# Swaps in an antibody Fv against a DNA-binding domain from Actinomycetes

The binder covers a largely helical surface of its target, a methylated-DNA-[protein]-cysteine S-methyltransferase DNA binding domain-containing protein from Actinomycetes. This surface includes an acidic N-terminal helix, an arginine-bearing helix that runs into a short loop, and a neighboring patch of histidine, arginine and glutamate.

Target sequence: MTPEEYVEEVLTLVERIPAGRVMTYGAIADYLADRSGRASARLVGGIMARHGSGVPWHRVVGAGGRLPPGHEAEAATRLIGEGARLNGLKVDMKISSWYPSP

Starting Fv: VH: QVQLVQSGAEVKKPGASVKVSCKASGYTFTSRVMNWVRQAPGQGLEWMGNITPKYDETNYNEKFKNRVTMTRDTSTSTVYMELSSLRSEDTAVYYCARLDKITFGYWGQGTLVTVSS VL: DIVMTQSPDSLAVSLGERATINCKSSQSLSSALGPYNSLTWYQQKPGQPPKLLIYWASRRASGVPDRFSGSGSGTDFTLTISSLQAEDVAVYYCQNLIVFSTTFGGGTKVEIK

Folding the sequences together gives this model.
Amino acid sequence: MTPEEYVEEVLTLVERIPAGRVMTYGAIADYLADRSGRASARLVGGIMARHGSGVPWHRVVGAGGRLPPGHEAEAATRLIGEGARLNGLKVDMKISSWYPSP
Amino acid sequence: QVQLVQSGAEVKKPGASVKVSCKASGYTFTSRVMNWVRQAPGQGLEWMGNITPKYDETNYNEKFKNRVTMTRDTSTSTVYMELSSLRSEDTAVYYCARLDKITFGYWGQGTLVTVSS
Amino acid sequence: DIVMTQSPDSLAVSLGERATINCKSSQSLSSALGPYNSLTWYQQKPGQPPKLLIYWASRRASGVPDRFSGSGSGTDFTLTISSLQAEDVAVYYCQNLIVFSTTFGGGTKVEIK
């Protein structure tokens, strides 16, 4: 899988995240690991920061539900309006996390 | 089929405002970011800004931020670009363009705005 | 802001010959954290909106003939038309799109010699 193909797979997966639900960078990396040969949460974070504006980027969070850096207020507003549960400035991952079906 | 249909040509005097519409069809209007790009006669393409219709959130090119307003009406699947305090150098064709992940895959037909005294 | 500089401003090429258009960015489009080559090419014919041609520097959009190819990385990118056809007379624009902003090159007009 080329780097460009990996970016498109990440963005396509992000488009599948339901309103009010989130995935972590690590969960996205793990889901794509077998097909891509990549497993880096940091790489997924870089992809979202550089190329994520055309997808539901607010639904992709850091470990522990950390909101996207530099866009925390916008992400929180969107997520609350979609029915996600937040504890302060972090998403409640027990309630709001999502994983694709096998 | 995705279509972006823009309002008709406009002639304005300096100091006036213009509001251009872009009606979207063939997709879920609130699922995609809409961009505005202008092109002065014989010149290149200039990005003006965008709007995320689901959330009514905008990002403006710094050059235009004090004169441009982008809005939408979700009931009519329409975005609007309003440019105020018009000058002769604002004479251009104005395009809406839909962001498809990382490209502008669909463009409106363009709206000519002429600013003359 | 990233400045995109195209060259030449115009070129004339005989039918069936190769046309080569260059685009240079003021900053590398490469990133240590992500793929580089976030460069897109558009074709614009008179009186028409731009049409997507190439993305990721080298990938043809759906329906684009294989005589169009893109190459390059970092700061230097090339659009090549291997055998110019009459319908390829247009202005070609490169674009860089990074989150929440975008810039276009100045355009390259291609004519038949």
């Amino acid at each position: 899988m080329t780097p460009e193909e990996y970016v498109e797979e990440v963005l396509t997966l992000v488009e599948r995240i339901p309103a009010g639900r989130v995935m972590t960078y690590g969960a996205i990396a793990d889901y794509l690991a077998d097909r891509s040969g990549r497993a880096s949460a940091r790489l997924v974070g870089g992809i979202m920061a550089r190329h994520g504006s055309g997808v539901p980027w607010h639904r992709v969070v850091g470990a522990g539900g950390r909101l996207p850096p530099g866009h925390e207020a916008e992400a929180a507003t969107r997520l609350i309006g979609e029915g996600a549960r937040l504890n302060g400035l972090k998403v409640d991952m027990k309630i709001s996390s999502w994983y694709p079906s096998p | 089929q995705v279509q972006l249909v823009q309002s008709g040509a406009e002639v304005k005097k300096p100091g006036a405002s213009v509001k251009v519409s872009c009606k979207a069809s063939g997709y879920t209007f609130t699922s995609r970011v809409m961009n505005w790009v202008r092109q002065a006669p014989g010149q290149g393409l200039e990005w003006m800004g965008n709007i995320t219709p689901k959330y009514d959130e905008t990002n403006y090119n710094e050059k235009f931020k004090n004169r441009v307003t982008m809005t939408r009406d979700t009931s009519t699947s329409t975005v609007y670009m309003e440019l105020s305090s018009l000058r002769s150098e604002d004479t251009a064709v104005y395009y809406c363009a839909r962001l498809d992940k990382i490209t502008f895959g669909y463009w409106g037909q363009g709206t000519l705005v002429t600013v003359s005294s | 802001d990233i400045v995109m500089t195209q060259s030449p401003d115009s070129l004339a090429v005989s039918l069936g010959e190769r046309a080569t258009i260059n685009c240079k960015s003021s900053q590398s489009l490469s990133s240590a954290l992500g793929p580089y080559n976030s460069l897109t090419w558009y074709q614009q014919k008179p009186g028409q909106p731009p049409k997507l041609l190439i993305y990721w520097a080298s990938r043809r959009a759906s329906g684009v003939p294989d005589r169009f190819s893109g190459s390059g990385s970092g700061t230097d990118f090339t659009l090549t038309i291997s055998s110019l056809q009459a319908e390829d007379v247009a202005v070609y624009y490169c674009q860089n799109l990074i989150v929440f902003s975008t810039t276009f090159g100045g355009g390259t007009k291609v004519e038949i010699k």

All structures here are predicted, and every verdict on binding is computed from those models rather than measured. Residues are numbered sequentially along each chain, not by an antibody scheme. Each round alters the parent sequence, the best design up to that point, and is compared with it.

## Round 1: light-chain F100→Y

Light-chain F100→Y, in CDR-L3, scores level with the parent sequence and is not kept. Phenylalanine packs against target S53, W57 and H71, while tyrosine retains S53 and H71 but leaves W57. The site appears to accommodate the added hydroxyl without gaining anything from it.

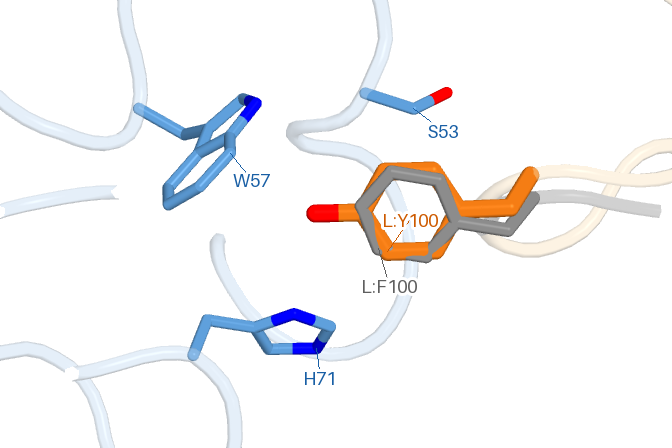
Light-chain F100→Y beside target S53, W57 and H71, with the old side chain in gray, the new one in orange and target residues in blue. The close-ups each come from a single predicted structure, whose polar contacts are dashed; the description keeps to bonds found in a majority of the models.

## Round 2: heavy-chain Y55→L / light-chain Y36→F

Together, heavy-chain Y55→L / light-chain Y36→F come out far behind in the prediction. In the parent sequence, Y55 of CDR-H2 lies against target H58 and R78 and hydrogen-bonds to H58 and E82, whereas Y36 of CDR-L1 only grazes target E4. The variant has no reliable placement on the target. Losing the well-connected Y55 ring is the likelier cause, but this round cannot separate the swaps.

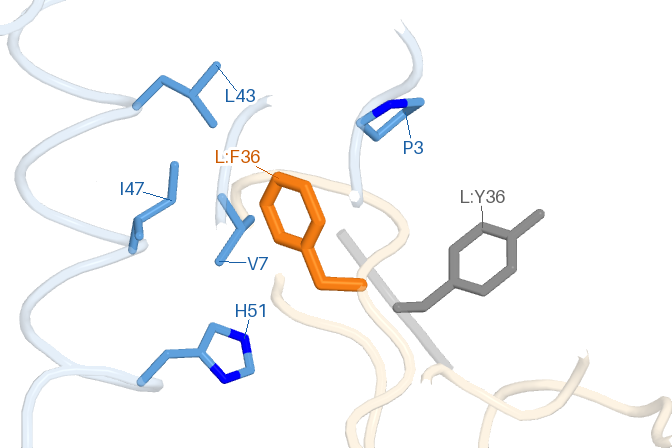
Light-chain Y36→F with target P3, V7, L43, I47 and H51.

## Round 3: heavy-chain Y55→F

Heavy-chain Y55→F scores above the parent sequence and takes its place. Removing the hydroxyl gives up the hydrogen bonds to target H58 and E82, but the ring stays against H58 and R78 and now packs on E82, as does neighboring heavy-chain K54. The flat aromatic face seems to be what counts. A hydroxyl must shed water to enter an interface, and its hydrogen bonds may not repay that cost here.

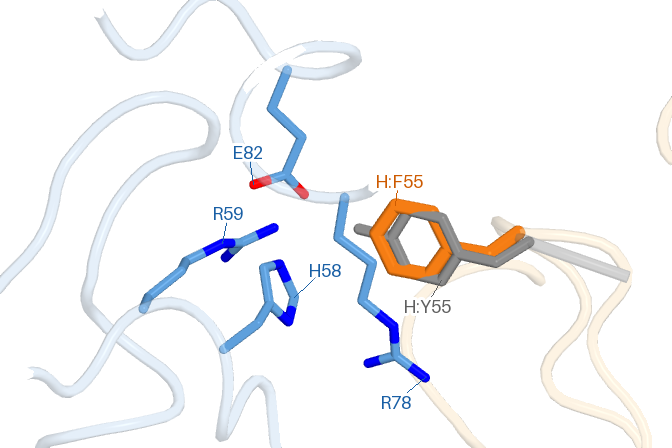
Heavy-chain Y55→F among target H58, R59, R78 and E82.

## Round 4: heavy-chain F55→Q

With heavy-chain F55→Q, the design falls far behind in the prediction and is set aside. The phenyl ring rests on target H58, R78 and E82; with glutamine, the binding geometry becomes uncertain. A flexible amide can offer hydrogen bonds, but probably cannot replace a broad, rigid surface against histidine and arginine.

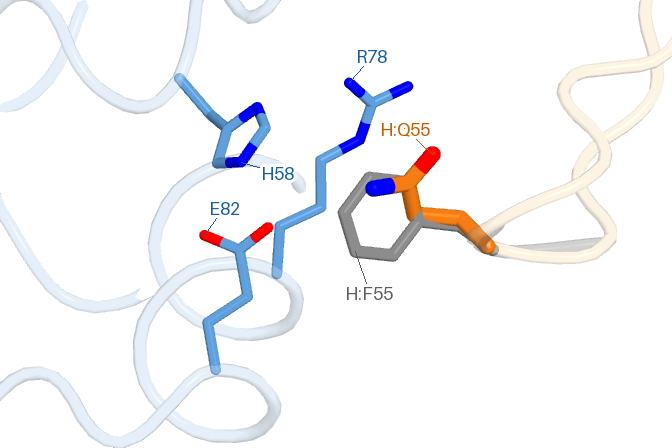
Heavy-chain F55→Q, laid onto the earlier design's pose, with target H58, R78 and E82.

## Round 5: heavy-chain L99→D

Heavy-chain L99→D, in CDR-H3, scores far below the parent sequence. Leucine covers target G54, a loop residue with no side chain, and the aspartate variant yields no trustworthy complex. A short carboxylate would plausibly cover less of this backbone while bringing a charge that is costly to bury.

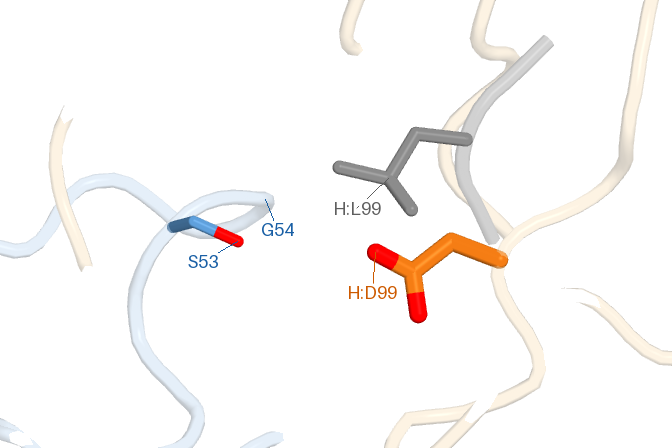
Heavy-chain L99→D next to target S53 and G54.

## Round 6: light-chain I98→R

The prediction puts light-chain I98→R behind the parent sequence. Isoleucine in this CDR-L3 position packs against target R50, and arginine instead sets a positive charge close to it. Adjacent light-chain V99 trades its backbone hydrogen bond with R50 for one to target S53. Light-chain F100 also leaves S53, and heavy-chain K101 loses its hydrogen bond to target T12. Lost packing and charge repulsion may both unsettle the loop.

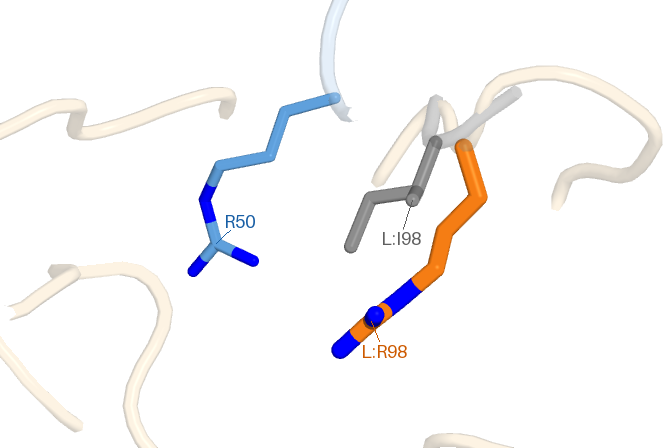
Light-chain I98→R alongside target R50.

## Round 7: light-chain W56→R

Light-chain W56→R, in CDR-L2, comes out far behind in the prediction. Tryptophan packs on target E4, V7 and H51 and hydrogen-bonds to E8. Arginine forms salt bridges with E4 and E8 but gives up V7 and H51. Heavy-chain K101 meanwhile abandons target L11, T12 and E15 to pair with E8. New contacts from light-chain S28 and S31 to target R50 and H51 do not compensate. Matching the helix's negative charge is apparently a poor exchange for the indole's packing.

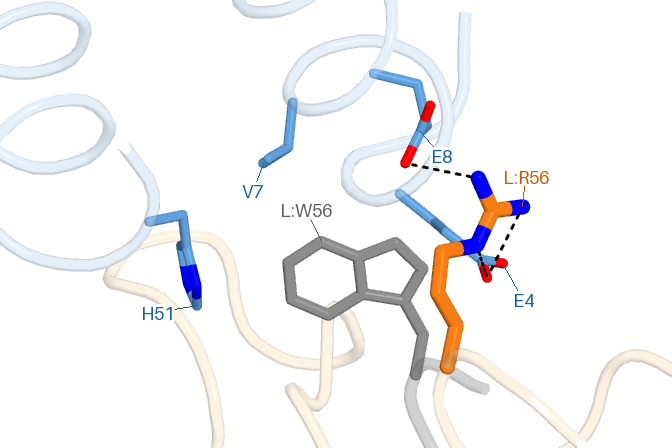
Light-chain W56→R with target E4, V7, E8 and H51.

## Round 8: light-chain I98→T

The design carrying light-chain I98→T scores below the parent sequence. Where isoleucine packs on target R50, the smaller, polar threonine only brushes R50 and S53. Light-chain V99 again exchanges its backbone hydrogen bond with R50 for one to S53. Since threonine is uncharged, repulsion cannot explain both setbacks at this position; the loss of isoleucine's nonpolar support fits both.

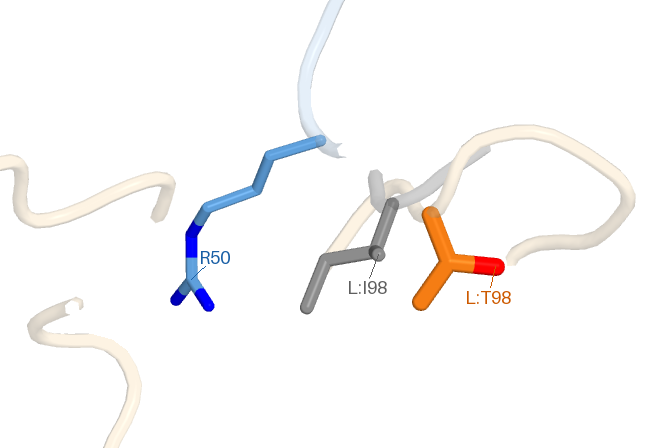
Light-chain I98→T beside target R50.

## Round 9: heavy-chain R32→P / I102→L

The pair heavy-chain R32→P / I102→L scores far below the parent sequence. Beforehand, R32 of CDR-H1 forms a salt bridge with target E15, and I102 of CDR-H3 sits at the fringe of target E8, L11 and H51. Afterward, no dependable arrangement emerges. Proline removes the charge and restricts the backbone, which makes it the more obvious suspect, though leucine's different branching may contribute.

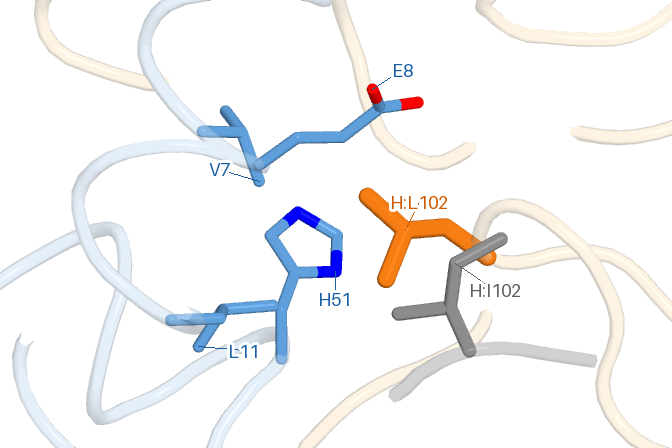
Heavy-chain I102→L near target V7, E8, L11 and H51.

## Round 10: heavy-chain F55→D

Heavy-chain F55→D lands far behind in the prediction. The ring's packing on target H58, R78 and E82 gives way to a complex too uncertain to interpret. Aspartate might in principle pair with R78, but it would also bring negative charge near E82. Like glutamine, it lacks the aromatic face this patch seems to need.

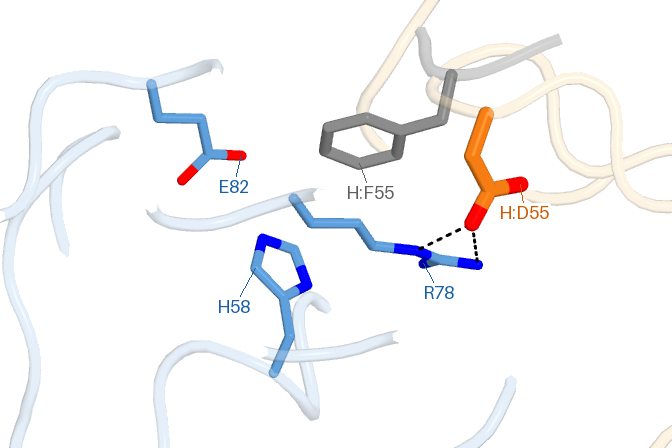
Heavy-chain F55→D with target H58, R78 and E82.

## Round 11: heavy-chain K101→N

After heavy-chain K101→N, the design scores far below the parent sequence. This CDR-H3 lysine lies along target L11 and T12, hydrogen-bonds to T12 and ends in a salt bridge with E15. The asparagine variant finds no well-defined position on the target. Its side chain may be too small to combine packing on L11 with a polar link to the helix's glutamates.

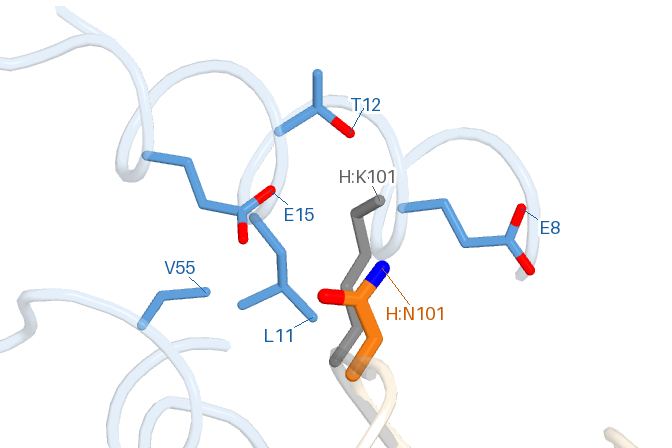
Heavy-chain K101→N facing target E8, L11, T12, E15 and V55.

## Round 12: heavy-chain K101→T

Heavy-chain K101→T also comes out far behind in the prediction. With the docking left unresolved, no replacement can be identified for lysine's contacts with target L11, T12 and E15. Threonine holds its hydroxyl and methyl close to the backbone, so insufficient reach is again a reasonable explanation.

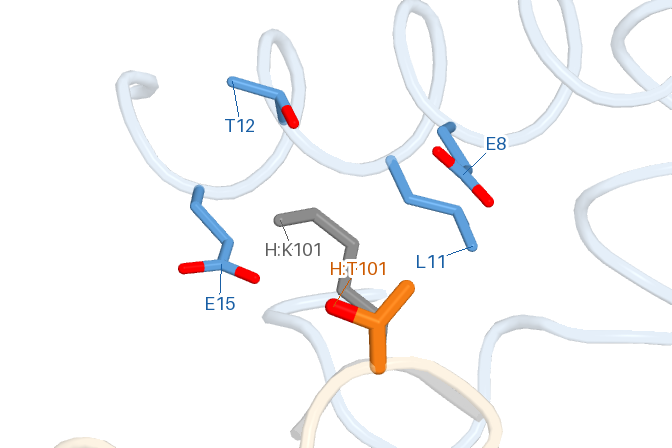
Heavy-chain K101→T facing target E8, L11, T12 and E15.

## Round 13: heavy-chain E57→M / L99→R

Combined, heavy-chain E57→M / L99→R score below the parent sequence. E57 of CDR-H2 forms a salt bridge with target R78 while lying against the like-charged E74. Methionine removes both the attraction and the repulsion, packing on E74, T77 and R78. At position 99, arginine still covers target G54 and adds a hydrogen bond to S53, which also gains one from the light-chain V99 backbone. The lost salt bridge or the cost of confining arginine could outweigh these gains, but neither swap is tested alone.

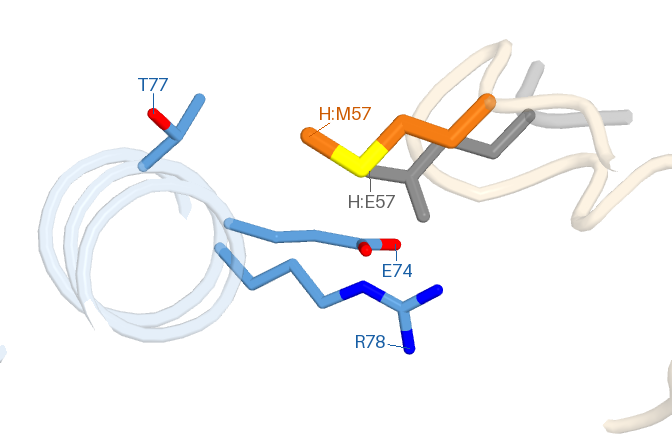
Heavy-chain E57→M with target E74, T77 and R78.

## Round 14: heavy-chain F55→L

On its own, heavy-chain F55→L falls far behind in the prediction. Leucine preserves the nonpolar character of the ring that meets target H58, R78 and E82, yet the model cannot settle on a binding mode. This suggests that flat, aromatic shape matters beyond hydrophobicity. It also indicates that leucine here could have been enough to cause the drop in round 2.

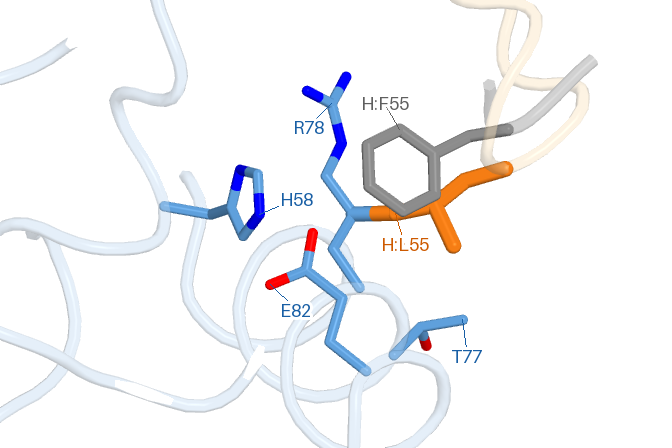
Heavy-chain F55→L among target H58, T77, R78 and E82.

## Round 15: heavy-chain K101→H

Heavy-chain K101→H comes out ahead in the prediction and becomes the parent sequence. Lysine's salt bridge with target E15 and its contacts with T12 disappear. Histidine hydrogen-bonds to both E8 and E15 and packs on L11 and E15, while heavy-chain I102 gains packing on target H51. A full positive charge therefore seems dispensable. The imidazole likely supplies a combination of span, packing surface and polar groups that asparagine and threonine lack.

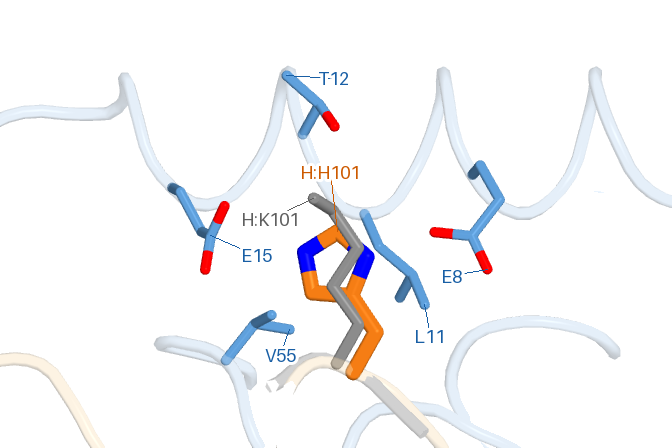
Heavy-chain K101→H with target E8, L11, T12, E15 and V55.

## Round 16: heavy-chain D100→Y / light-chain V99→G

Heavy-chain D100→Y / light-chain V99→G score above the parent sequence, and both swaps are kept. D100 of CDR-H3 has no persistent target contact, and tyrosine only skims target E8, T12 and E15. In CDR-L3, glycine gives up valine's packing on target R50 but keeps the backbone hydrogen bonds to R50 and S53. Heavy-chain H101 shifts its packing from E15 to E8, and heavy-chain K54 loses its salt bridge with target E82.

These contacts do not readily explain the gain. Removing a negative charge near the acidic helix could help, as could a more flexible CDR-L3, but neither swap can be credited separately.

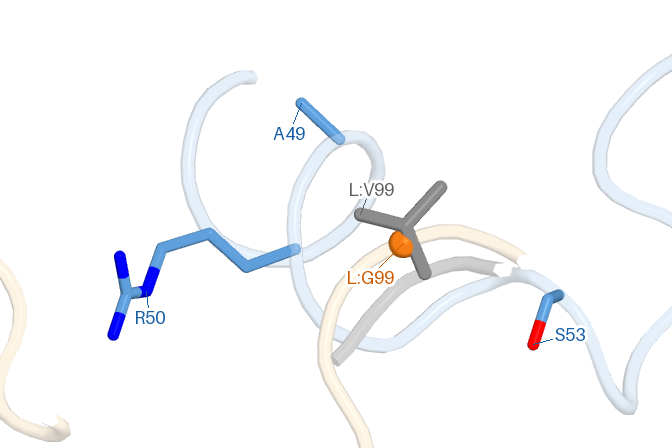
Light-chain V99→G beside target A49, R50 and S53.

## The resulting design

The best design overall is that of round 16, which carries heavy-chain Y55→F / D100→Y / K101→H and light-chain V99→G. It scores far above the starting Fv, and its interface is predicted with confidence.

Final Fv: VH: QVQLVQSGAEVKKPGASVKVSCKASGYTFTSRVMNWVRQAPGQGLEWMGNITPKFDETNYNEKFKNRVTMTRDTSTSTVYMELSSLRSEDTAVYYCARLYHITFGYWGQGTLVTVSS VL: DIVMTQSPDSLAVSLGERATINCKSSQSLSSALGPYNSLTWYQQKPGQPPKLLIYWASRRASGVPDRFSGSGSGTDFTLTISSLQAEDVAVYYCQNLIGFSTTFGGGTKVEIK

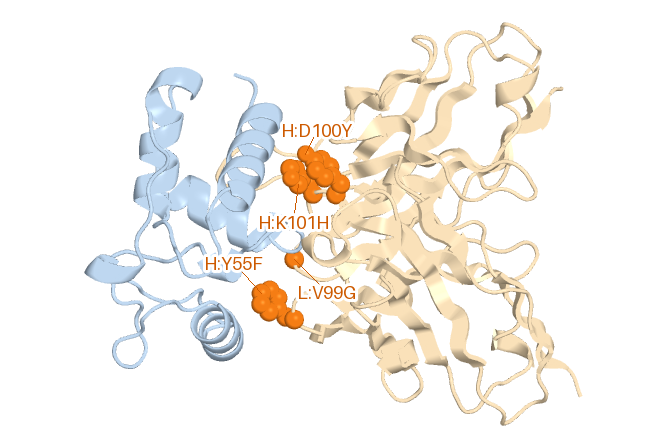
The whole final complex, with the target in pale blue, the binder in pale orange and side chains that differ from the start as orange spheres.

## What the target wants from a binder

Against target H58, R78 and E82, the predictions favor an aromatic ring at heavy-chain 55, with phenylalanine ahead of tyrosine. Leucine, glutamine and aspartate all fare much worse.

Along the acidic helix, they favor side chains that both pack and make polar contacts. Light-chain W56 covers target E4, V7 and H51 while bonding to E8. At heavy-chain 101, histidine links target E8 and E15 over L11 and outdoes lysine. Heavy-chain R32 and E57 form salt bridges with target E15 and R78 respectively, though their individual worth is untested.

Around target R50 and the following loop, the preferred design has nonpolar packing from light-chain I98 and heavy-chain L99, and either phenylalanine or tyrosine serves at light-chain 100. Light-chain 99 can hold target R50 and S53 through its backbone alone, at least when paired with heavy-chain Y100.

The predictions argue against small polar residues at heavy-chain 101, aspartate at heavy-chain 99, arginine or threonine at light-chain 98, and trading the light-chain W56 ring for arginine, even though that trade creates salt bridges.